Scientist: The target is a DUF6252 family protein from unclassified Pedobacter, and the binder is an 88-residue minibinder.
Target sequence: MKQLKSAVLMLFVFALAISSCKKDKGDDASSDPSFSAKVAGTTKTSMNAPVAMHYASEKTLQIMGQFSGGSGISIMVQEPKVGTFNVGSDEVMVSYLANTSTSGNYMGVSGNVKITEWSSSRVKGTFEFTGEVLGGGPTMVISEGKFDAKVSSM
Starting binder, the first current lead: DEELKFFMKEVLAQADDIIFLFANYKNHKFDPDFDPDSFLARQKDRLEAIEEAIEKIEDDDDDMPEEELREFNRLKRLIRIARRVIDQ

Modelled complex:
């Protein structure tokens, strides 16, 4: 049982770490994948490559970056396309996850997400938002958000 | 109804947190206290609780206004995604 669970988890982790073997010419000038933002005035950069997962049957794209200490940002876009999505509409959700528990979740109430490049393999864009703890408490300002992530499909 | 909207936002935030934690599973390799079996069990328990809450909302509120219904449908999509991620 434990060996089987470990093998499944290792296969899952391996599958998520998609190495794109491939490709033809190296005329792609894009840099390594990245995810960063200013969180309440402090610049944070993801500790590993960001995750961008396209759930095609749900017409949903999720972009996530994890910062040191377990905090991070999650962006969920419905019907993704190049363009601007207003935070607070039902087409995009953004959140700042302050730690690994749910007590520090700031849901975006205003702001925008801009997708500047979208393909089956890559997504790039910018974002900014003000997040609010559920129940009306402290707010969190997220500015200068940027993402450049390889896209995986499920 | 303001009370229903608050409840749905709380459930949505918890579902999003589950997906975020699971997507960052590979980053936990630097945490010496990380236990994969315990991590998976906790996320499955949380997801089951969320699925029950969704069921209760459907049972208790048949006359949802259109704006609330759109948000509820967004929540259900997120839960379907979370279940797919965890069951993978």
């Amino acid at each position: 049982m434990k060996q089987l669970k470990s093998a499944v988890l290792m296969l899952f982790v391996f599958a998520l770490a998609i190495s794109s073997c491939k490709k033809d010419k190296g005329d792609d000038a894009s840099s390594d994948p990245s995810f960063s933002a200013k969180v309440a005035g402090t610049t944070k950069t993801s500790m590993n490559a960001p995750v961008a997962m396209h759930y095609a049957s749900e017409k949903t794209l999720q972009i996530m970056g994890q910062f040191s200490g377990g905090s991070g940002i999650s962006i969920m876009v419905q019907e993704p396309k190049v363009g601007t999505f207003n935070v607070g509409s039902d087409e995009v959700m953004v959140s700042y996850l302050a730690n690994t528990s749910t007590s520090g979740n700031y849901m975006g109430v205003s702001g925008n997400v801009k997708i500047t490049e979208w393909s089956s393999s890559r997504v790039k864009g910018t974002f900014e938002f003000t997040g609010e703890v559920l129940g009306g408490g402290p707010t969190m300002v997220i500015s200068e958000g940027k993402f450049d992530a390889k896209v995986s499909s499920m | 109804d303001e009370e229903l909207k608050f409840f749905m936002k709380e459930v949505l935030a918890q579902a999003d947190d589950i997906i975020f934690l699971f997507a960052n599973y590979k980053n936990h390799k630097f945490d010496p206290d990380f236990d994969p079996d315990s991590f998976l069990a906790r996320q499955k328990d949380r997801l089951e609780a969320i699925e029950e809450a969704i069921e209760k909302i459907e049972d208790d509120d048949d006359d949802m206004p259109e704006e609330e219904l759109r948000e509820f449908n967004r929540l259900k999509r997120l839960i379907r995604i979370a279940r797919r991620v965890i069951d993978q």
Every structure here is modelled, and every verdict on binding is a prediction read from the modelled interface, not a measurement. The first step combines E10T, L12F and I19A, all in the binder's helix 1. Glu10 lies against the target's Leu134, Leu12 against its Met93 and Ile19 against its Met64. What happens?

Colleague: The variant ranks far worse, so the current lead stays. The model settles on no dependable placement, so the new contacts can't be read. I19A removes greasy bulk beside a methionine, which may hurt, but the three mutations aren't separated.

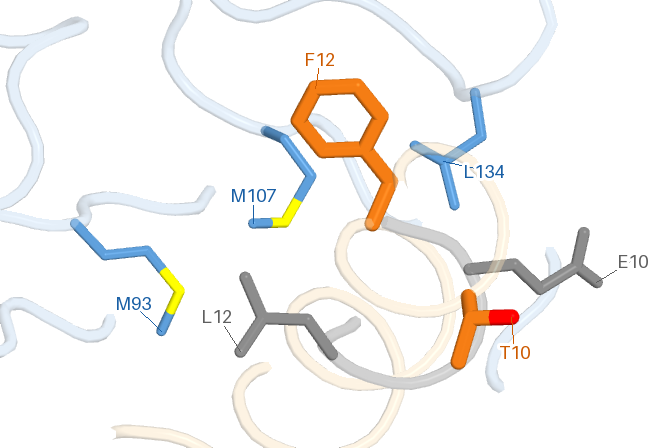
Close-up of L12F and E10T, with old side chains gray, new ones orange and the target's Met93, Met107 and Leu134 blue. Dashes in these pictures mark polar contacts in a single prediction; some don't hold up in repeat predictions, and the text doesn't count them.

Scientist: Next is R46H, in helix 2. Arg46 has no lasting contact with the target. Does the swap matter?

Colleague: It does, by the model: the variant is less likely to bind, and we keep the current lead. His46 can't be placed reliably either. With no contact before and none readable after, the structures don't explain the drop.

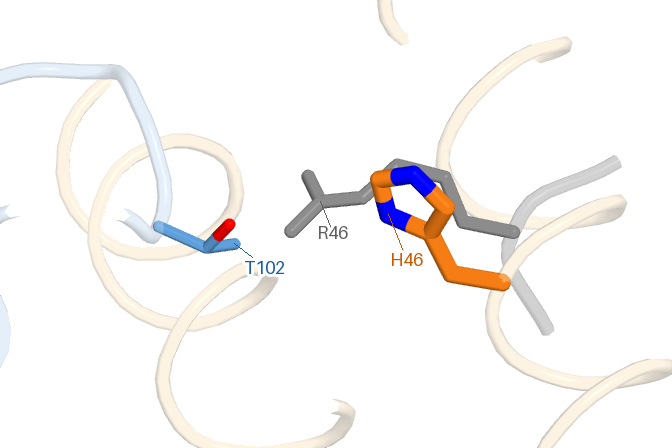
Close-up of R46H, with the variant laid onto the earlier design's pose and the target's Thr102 drawn.

Scientist: Now A23Q, in the middle of helix 1. Ala23 rests on the target's Met64. How does a longer, polar side chain do?

Colleague: The modelled interface improves greatly, and A23Q joins the current lead. Gln23 still touches Met64 and adds a hydrogen bond to the target's Tyr55. The binder shifts: Ile19 gains Met76, while Lys9 loses Leu134 and Ala13 loses a backbone hydrogen bond to Asn105. Since this mutation stands alone, the gain belongs to it, probably because glutamine offers both reach and polarity.

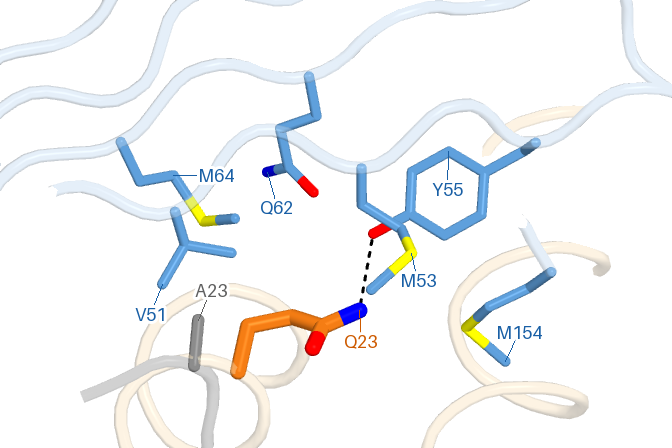
Close-up of A23Q, with the target's Val51, Met53, Tyr55, Gln62, Met64 and Met154 drawn.

Scientist: The following step pairs D17A in helix 1 with H28Y in the loop after it. Asp17 only grazes the target's Asn105, and His28 has no lasting contact. And the result?

Colleague: The pair ranks better and becomes the current lead. Tyr28 now hydrogen-bonds to the target's Gln66 and to the backbone of Gly70, and it also lies against Gly70 and Thr100. Ala17 sits on Thr102. Tyrosine's ring and hydroxyl plausibly suit this polar, glycine-rich patch, though the two mutations aren't tested apart.

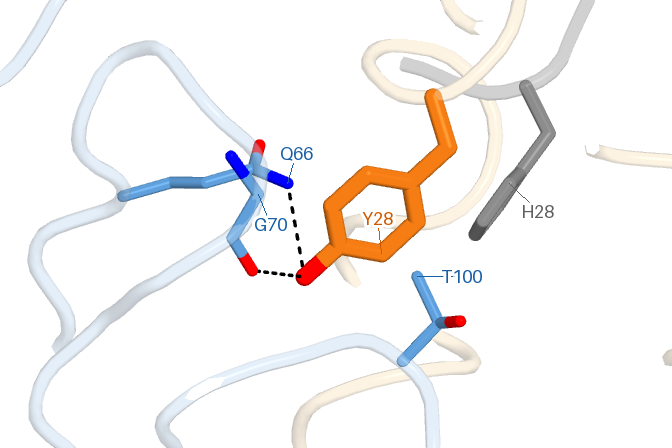
Close-up of H28Y, with the target's Gln66, Gly70 and Thr100 drawn.

Scientist: Then four together: D16L and I18S in helix 1, F30K in the loop, and R77T in helix 3. Asp16 hydrogen-bonds to the target's Ser74 and Ser95 and touches Met93. Ile18 grazes Thr102, Phe30 has no steady contact, and Arg77 touches Glu58 and Gln78, with a hydrogen bond to Gln78. Where does that land?

Colleague: Far worse, by the model, so none is kept. Leu16 gains greasy contacts with Met76, Met93 and Met107, and Ser18 hydrogen-bonds to the target's backbone at Leu11 and Phe12. Lys30 finds nothing, and Thr77 keeps only Glu58. The lost hydrogen bonds of Asp16 and Arg77 may outweigh the gains, but the blame can't be divided.

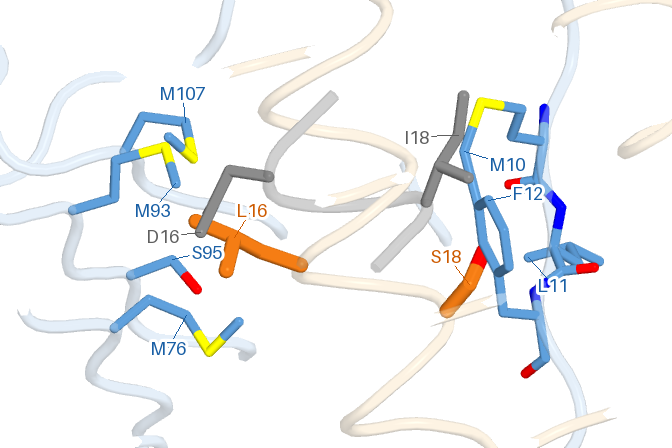
Close-up of D16L and I18S, with the target's Met10, Leu11, Phe12, Met76, Met93, Ser95 and Met107 drawn.

Scientist: F20Y comes alone, in helix 1. Phe20 lies over the target's Met64, Gly65, Gln66, Gly72 and Leu97. Does the extra hydroxyl change anything?

Colleague: Hardly: the prediction is level, and the current lead stays. Tyr20 keeps Met64, Gly72 and Leu97 and picks up Ser74, while the binder's Asn27 loses its hydrogen bond to Gln66. Both side chains are aromatic and similar in size, which probably explains the tie.

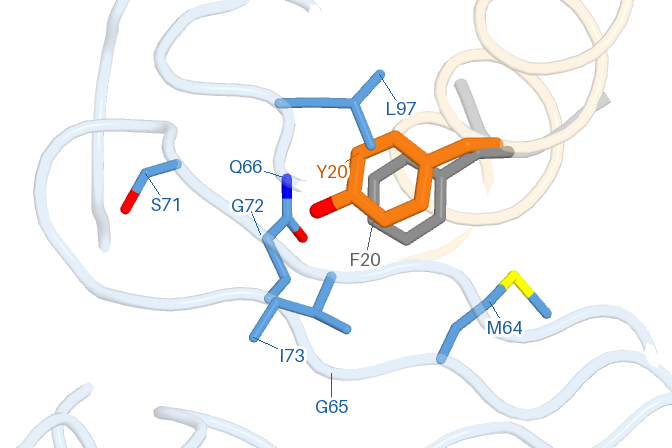
Close-up of F20Y, with the target's Met64, Gly65, Gln66, Ser71, Gly72, Ile73 and Leu97 drawn.

Scientist: F20Y returns, now with L21N in helix 1 and R84E and D87N in helix 3. Leu21 rests on the target's Thr100. Arg84 forms a salt bridge with Glu58, hydrogen-bonds to the backbone of Met154 and touches that residue. Asp87 has no steady contact. What does the model say?

Colleague: This set is predicted to improve binding, and it becomes the current lead. Asn21 hydrogen-bonds to the backbone of Thr100. Glu84 hydrogen-bonds to Ser57 but sits near the like-charged Glu58, and Asn87 touches nothing steadily. Phe30 also reaches Gly69 and Gly70. F20Y was level alone, so the gain likely needs the other mutations; Asn21's new bond is one candidate.

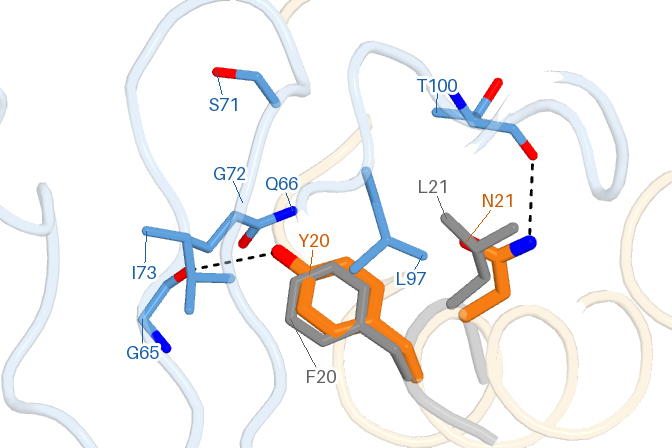
Close-up of F20Y and L21N, with the target's Gly65, Gln66, Ser71, Gly72, Ile73, Leu97 and Thr100 drawn.

Scientist: Next, E10Q with Q23R, both in helix 1. Glu10 touches the target's Leu134; Gln23 has its hydrogen bond to Tyr55 and its contact with Met64. Can arginine take over?

Colleague: Not in this pairing: it ranks far worse, and the current lead stands. Neither Gln10 nor Arg23 holds a steady contact. The binder moves, and Phe6 loses Leu134 while Ile19 loses Met76. Arginine's size and charge may fit poorly beside Met64, though E10Q could share the blame.

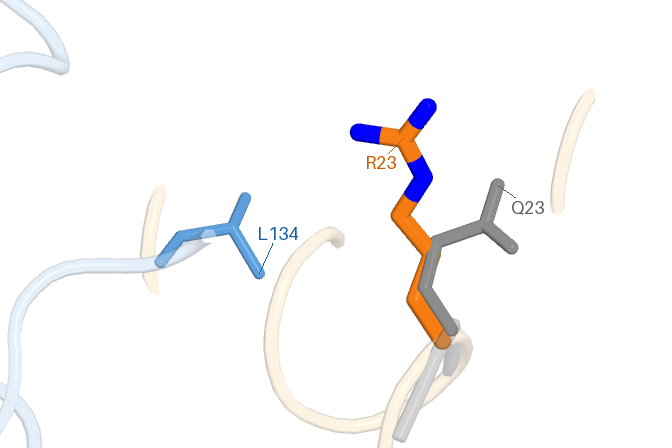
Close-up of Q23R, with the old binder laid onto the new pose and the target's Leu134 drawn.

Scientist: I18S and N24T, again in helix 1. Ile18 grazes the target's Thr102, and Asn24 lies against Gln66. How do they fare?

Colleague: The modelled interface deteriorates, so neither is adopted. Ser18 has no steady contact, and Thr24 touches Met64 instead of Gln66. Phe30 also lets go of Gly69 and Gly70. Threonine lacks asparagine's amide, which may suit Gln66 less well, but the two mutations can't be separated.

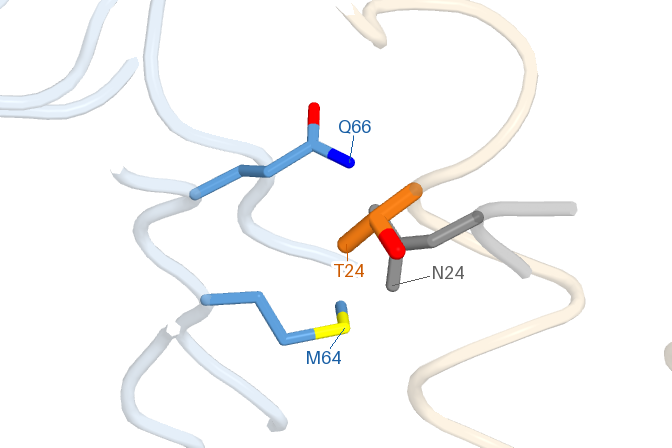
Close-up of N24T, with the target's Met64 and Gln66 drawn.

Scientist: Now F6M in helix 1 with R70L, R74M and R80K in helix 3. Phe6 touches the target's Leu134 and Gly135, Arg70 makes a salt bridge with Asp90, Arg74 rests on Met93, and Arg80 pairs with Glu58. What comes of it?

Colleague: A far less likely binder, by the model, and the current lead is unchanged. No trustworthy placement emerges, so there are no new contacts to compare. R70L removes the positive charge facing Asp90, a plausible contributor among four.

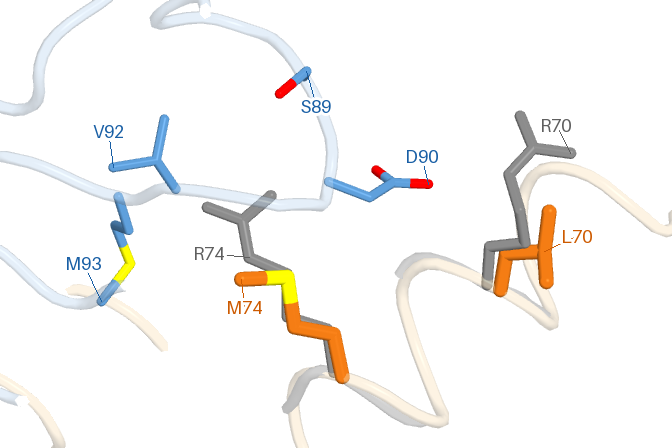
Close-up of R74M and R70L, with the variant laid onto the earlier design's pose and the target's Ser89, Asp90, Val92 and Met93 drawn.

Scientist: A13L, by itself in helix 1. Ala13 touches the target's Met107. Does more bulk help?

Colleague: Not by itself: it ranks about even, so the current lead stays. Leu13 reaches Met93, Asn105, Tyr106 and Met107. Elsewhere, Glu10 loses Leu134, Ile19 loses Met76 and Asn24 loses Gln66. Those losses may cancel the added greasy contact.

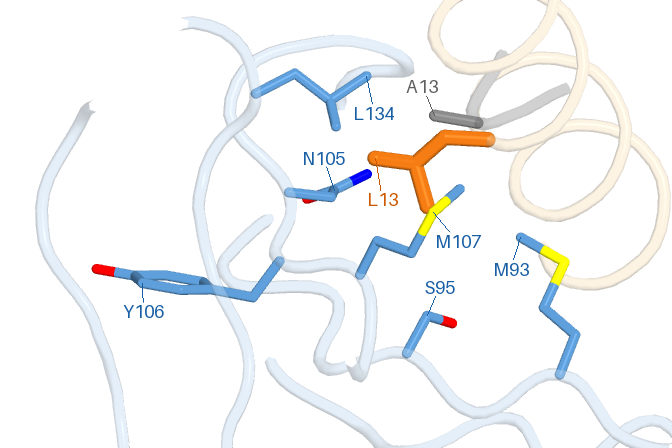
Close-up of A13L, with the target's Met93, Ser95, Asn105, Tyr106, Met107 and Leu134 drawn.

Scientist: E10K reverses a charge in helix 1, where Glu10 lies against the target's Leu134. Any effect?

Colleague: Essentially none is predicted, and the mutation isn't carried forward. Lys10 still touches Leu134. That neighbour is uncharged, so the sign of the charge probably matters little.

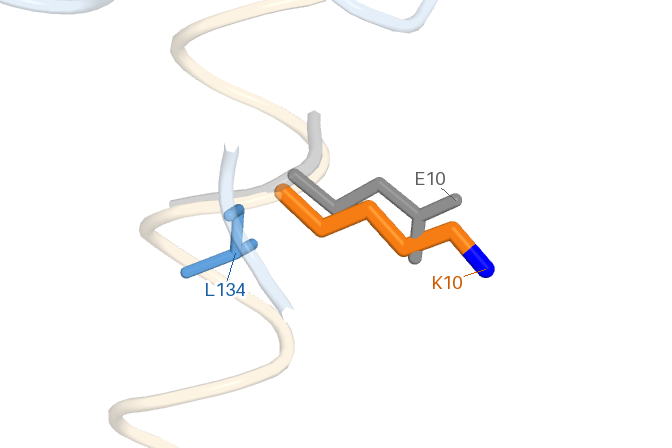
Close-up of E10K, with the target's Leu134 drawn.

Scientist: R80N, alone in helix 3. Arg80 touches the target's Glu58 and forms a salt bridge with it. Is asparagine enough?

Colleague: It is predicted to impair binding, so Arg80 stays in the current lead. Asn80 still touches Glu58 and hydrogen-bonds to it, but it carries no charge to pair with the acid, the likeliest reason for the drop. Asn21's bond to Thr100 also disappears.

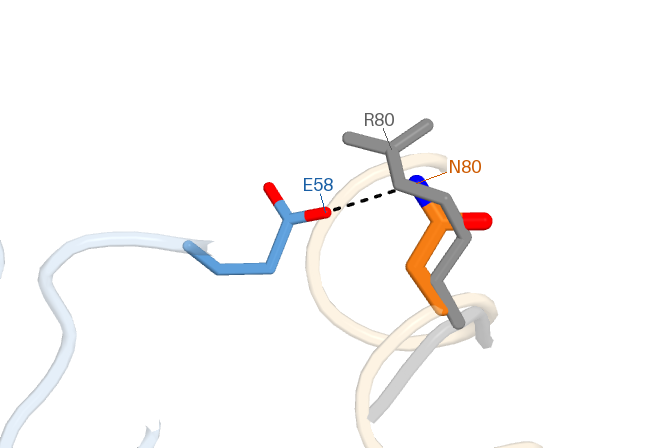
Close-up of R80N, with the target's Glu58 drawn.

Scientist: Then I18L and N24S in helix 1 with E84W in helix 3. Ile18 grazes the target's Thr102, Asn24 touches Gln66, and Glu84 hydrogen-bonds to Ser57 despite nearby Glu58. What now?

Colleague: The trio ranks worse and is dropped. Trp84 covers Tyr55 and Met154 but gives up the bond to Ser57. Leu18 holds nothing steady, and Ser24 only grazes Met64 and Gln66. The binder shifts, and Asn21 loses Thr100. Weaker polar contacts may be the cause, with no single mutation identified.

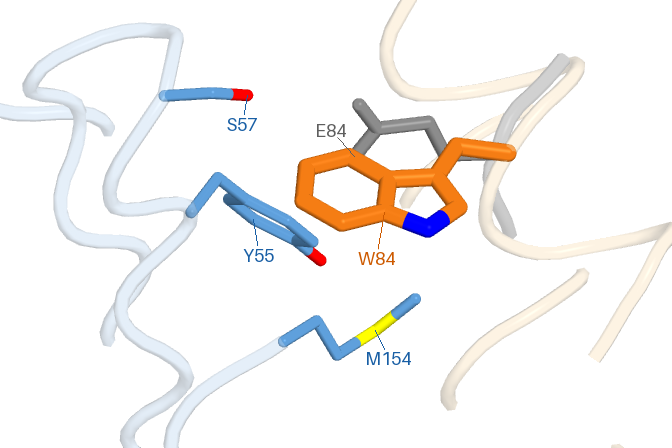
Close-up of E84W, with the target's Tyr55, Ser57 and Met154 drawn.

Scientist: A13L comes back, joined by L12A in helix 1 and D61E in helix 2. Leu12 lies on the target's Met93, Ala13 on Met107, and Asp61 touches nothing steadily. Does the company change the result?

Colleague: Yes, the modelled interface improves, and all three enter the current lead. Leu13 again meets Met93, Asn105, Tyr106 and Met107, while Ala12 just grazes Met93. Glu61 stays without contact, and Lys9 moves from Leu134 to Met107. A13L was level alone, so the gain seems to need a partner; perhaps the smaller Ala12 makes room for Leu13.

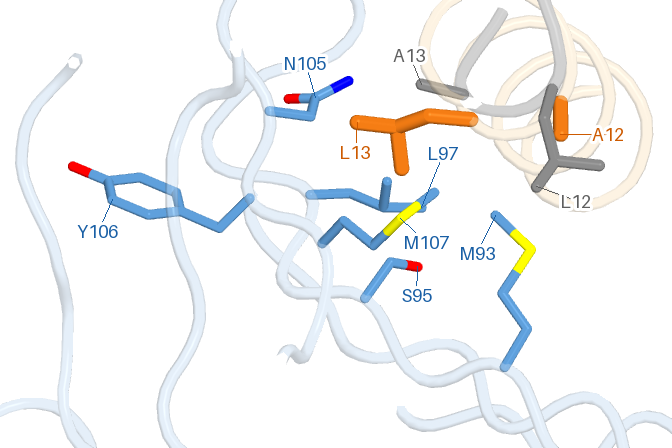
Close-up of A13L and L12A, with the target's Met93, Ser95, Leu97, Asn105, Tyr106 and Met107 drawn.

Scientist: A49E in helix 2 and E71S in helix 3. Neither Ala49 nor Glu71 has a steady contact with the target. Does anything move?

Colleague: Very little: the prediction is unchanged, and so is the current lead. Glu49 remains without contact, and Ser71 just grazes the target's Asp90. Positions this marginal would be expected to matter little.

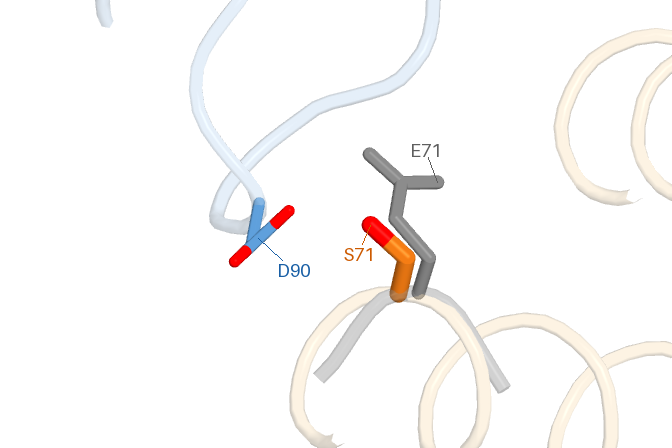
Close-up of E71S, with the target's Asp90 drawn.

Scientist: Next, F6M, I19N, N21E and Q23L, all in helix 1. Phe6 touches the target's Leu134 and Gly135. Ile19 grazes Tyr55, Gln62 and Met76, Asn21 bonds to the backbone of Thr100, and Gln23 bonds to Tyr55 and touches Met64. The verdict?

Colleague: Far worse, by the model, and the current lead holds. Met6 keeps both of its contacts. Asn19 only grazes Gln62 and Met76, Glu21 finds nothing steady, and Leu23 touches Val51 and Met64 without the bond to Tyr55. Losing polar contacts at 21 and 23 may weigh most, but the four came together.

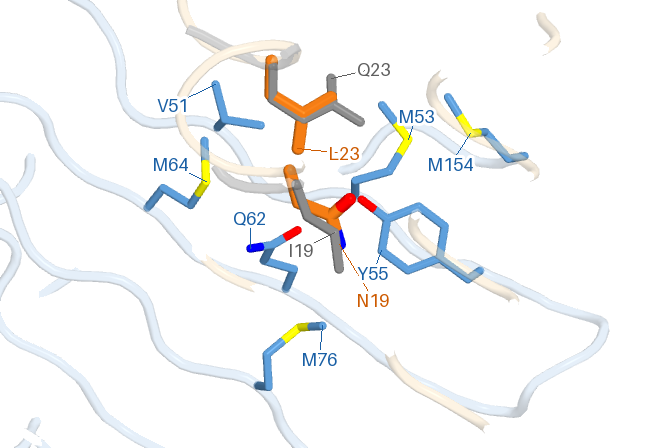
Close-up of Q23L and I19N, with the target's Val51, Met53, Tyr55, Gln62, Met64, Met76 and Met154 drawn.

Scientist: So which design finishes best?

Colleague: The one that took in L12A, A13L and D61E, on top of A23Q, D17A, H28Y, F20Y, L21N, R84E and D87N. It is predicted to be far better than the start.
Final binder: DEELKFFMKEVALQADAIIYNFQNYKNYKFDPDFDPDSFLARQKDRLEAIEEAIEKIEDDEDDMPEEELREFNRLKRLIRIAREVINQ

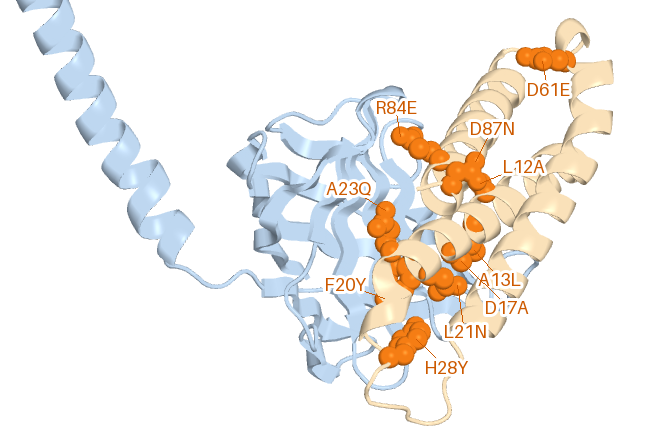
The whole final complex, with the target pale blue, the binder pale orange and the side chains that differ from the start shown as orange spheres.

Scientist: What does this target want from a binder?

Colleague: The predictions favor a helix 1 that mixes greasy and polar side chains. Glutamine at 23 has the clearest support: it beat alanine outright, while arginine and leucine appeared only in losing sets. Position 20 accepts either phenylalanine or tyrosine, against Met64 and Leu97. Leucine at 13 suits the Met93 and Met107 area, but its benefit showed only alongside L12A and D61E. Asp16, facing Ser74 and Ser95, is best kept polar, though leucine there was tried only in a group.

Around Thr100 and Gln66, Asn21 and Tyr28 arrived in improving sets, and Asn24 was never replaced successfully. In helix 3, keep Arg80 opposite Glu58; asparagine alone did worse. Keeping Arg70 near Asp90 and Arg77 near Gln78 also looks sensible, on less certain evidence. Glutamate at 84 came in with a winning set, and tryptophan there with a losing one.

What to avoid is trading a polar or charged partner for grease, or adding bulk and charge beside Met64. And keep Arg46, even though the contacts don't show why histidine did worse.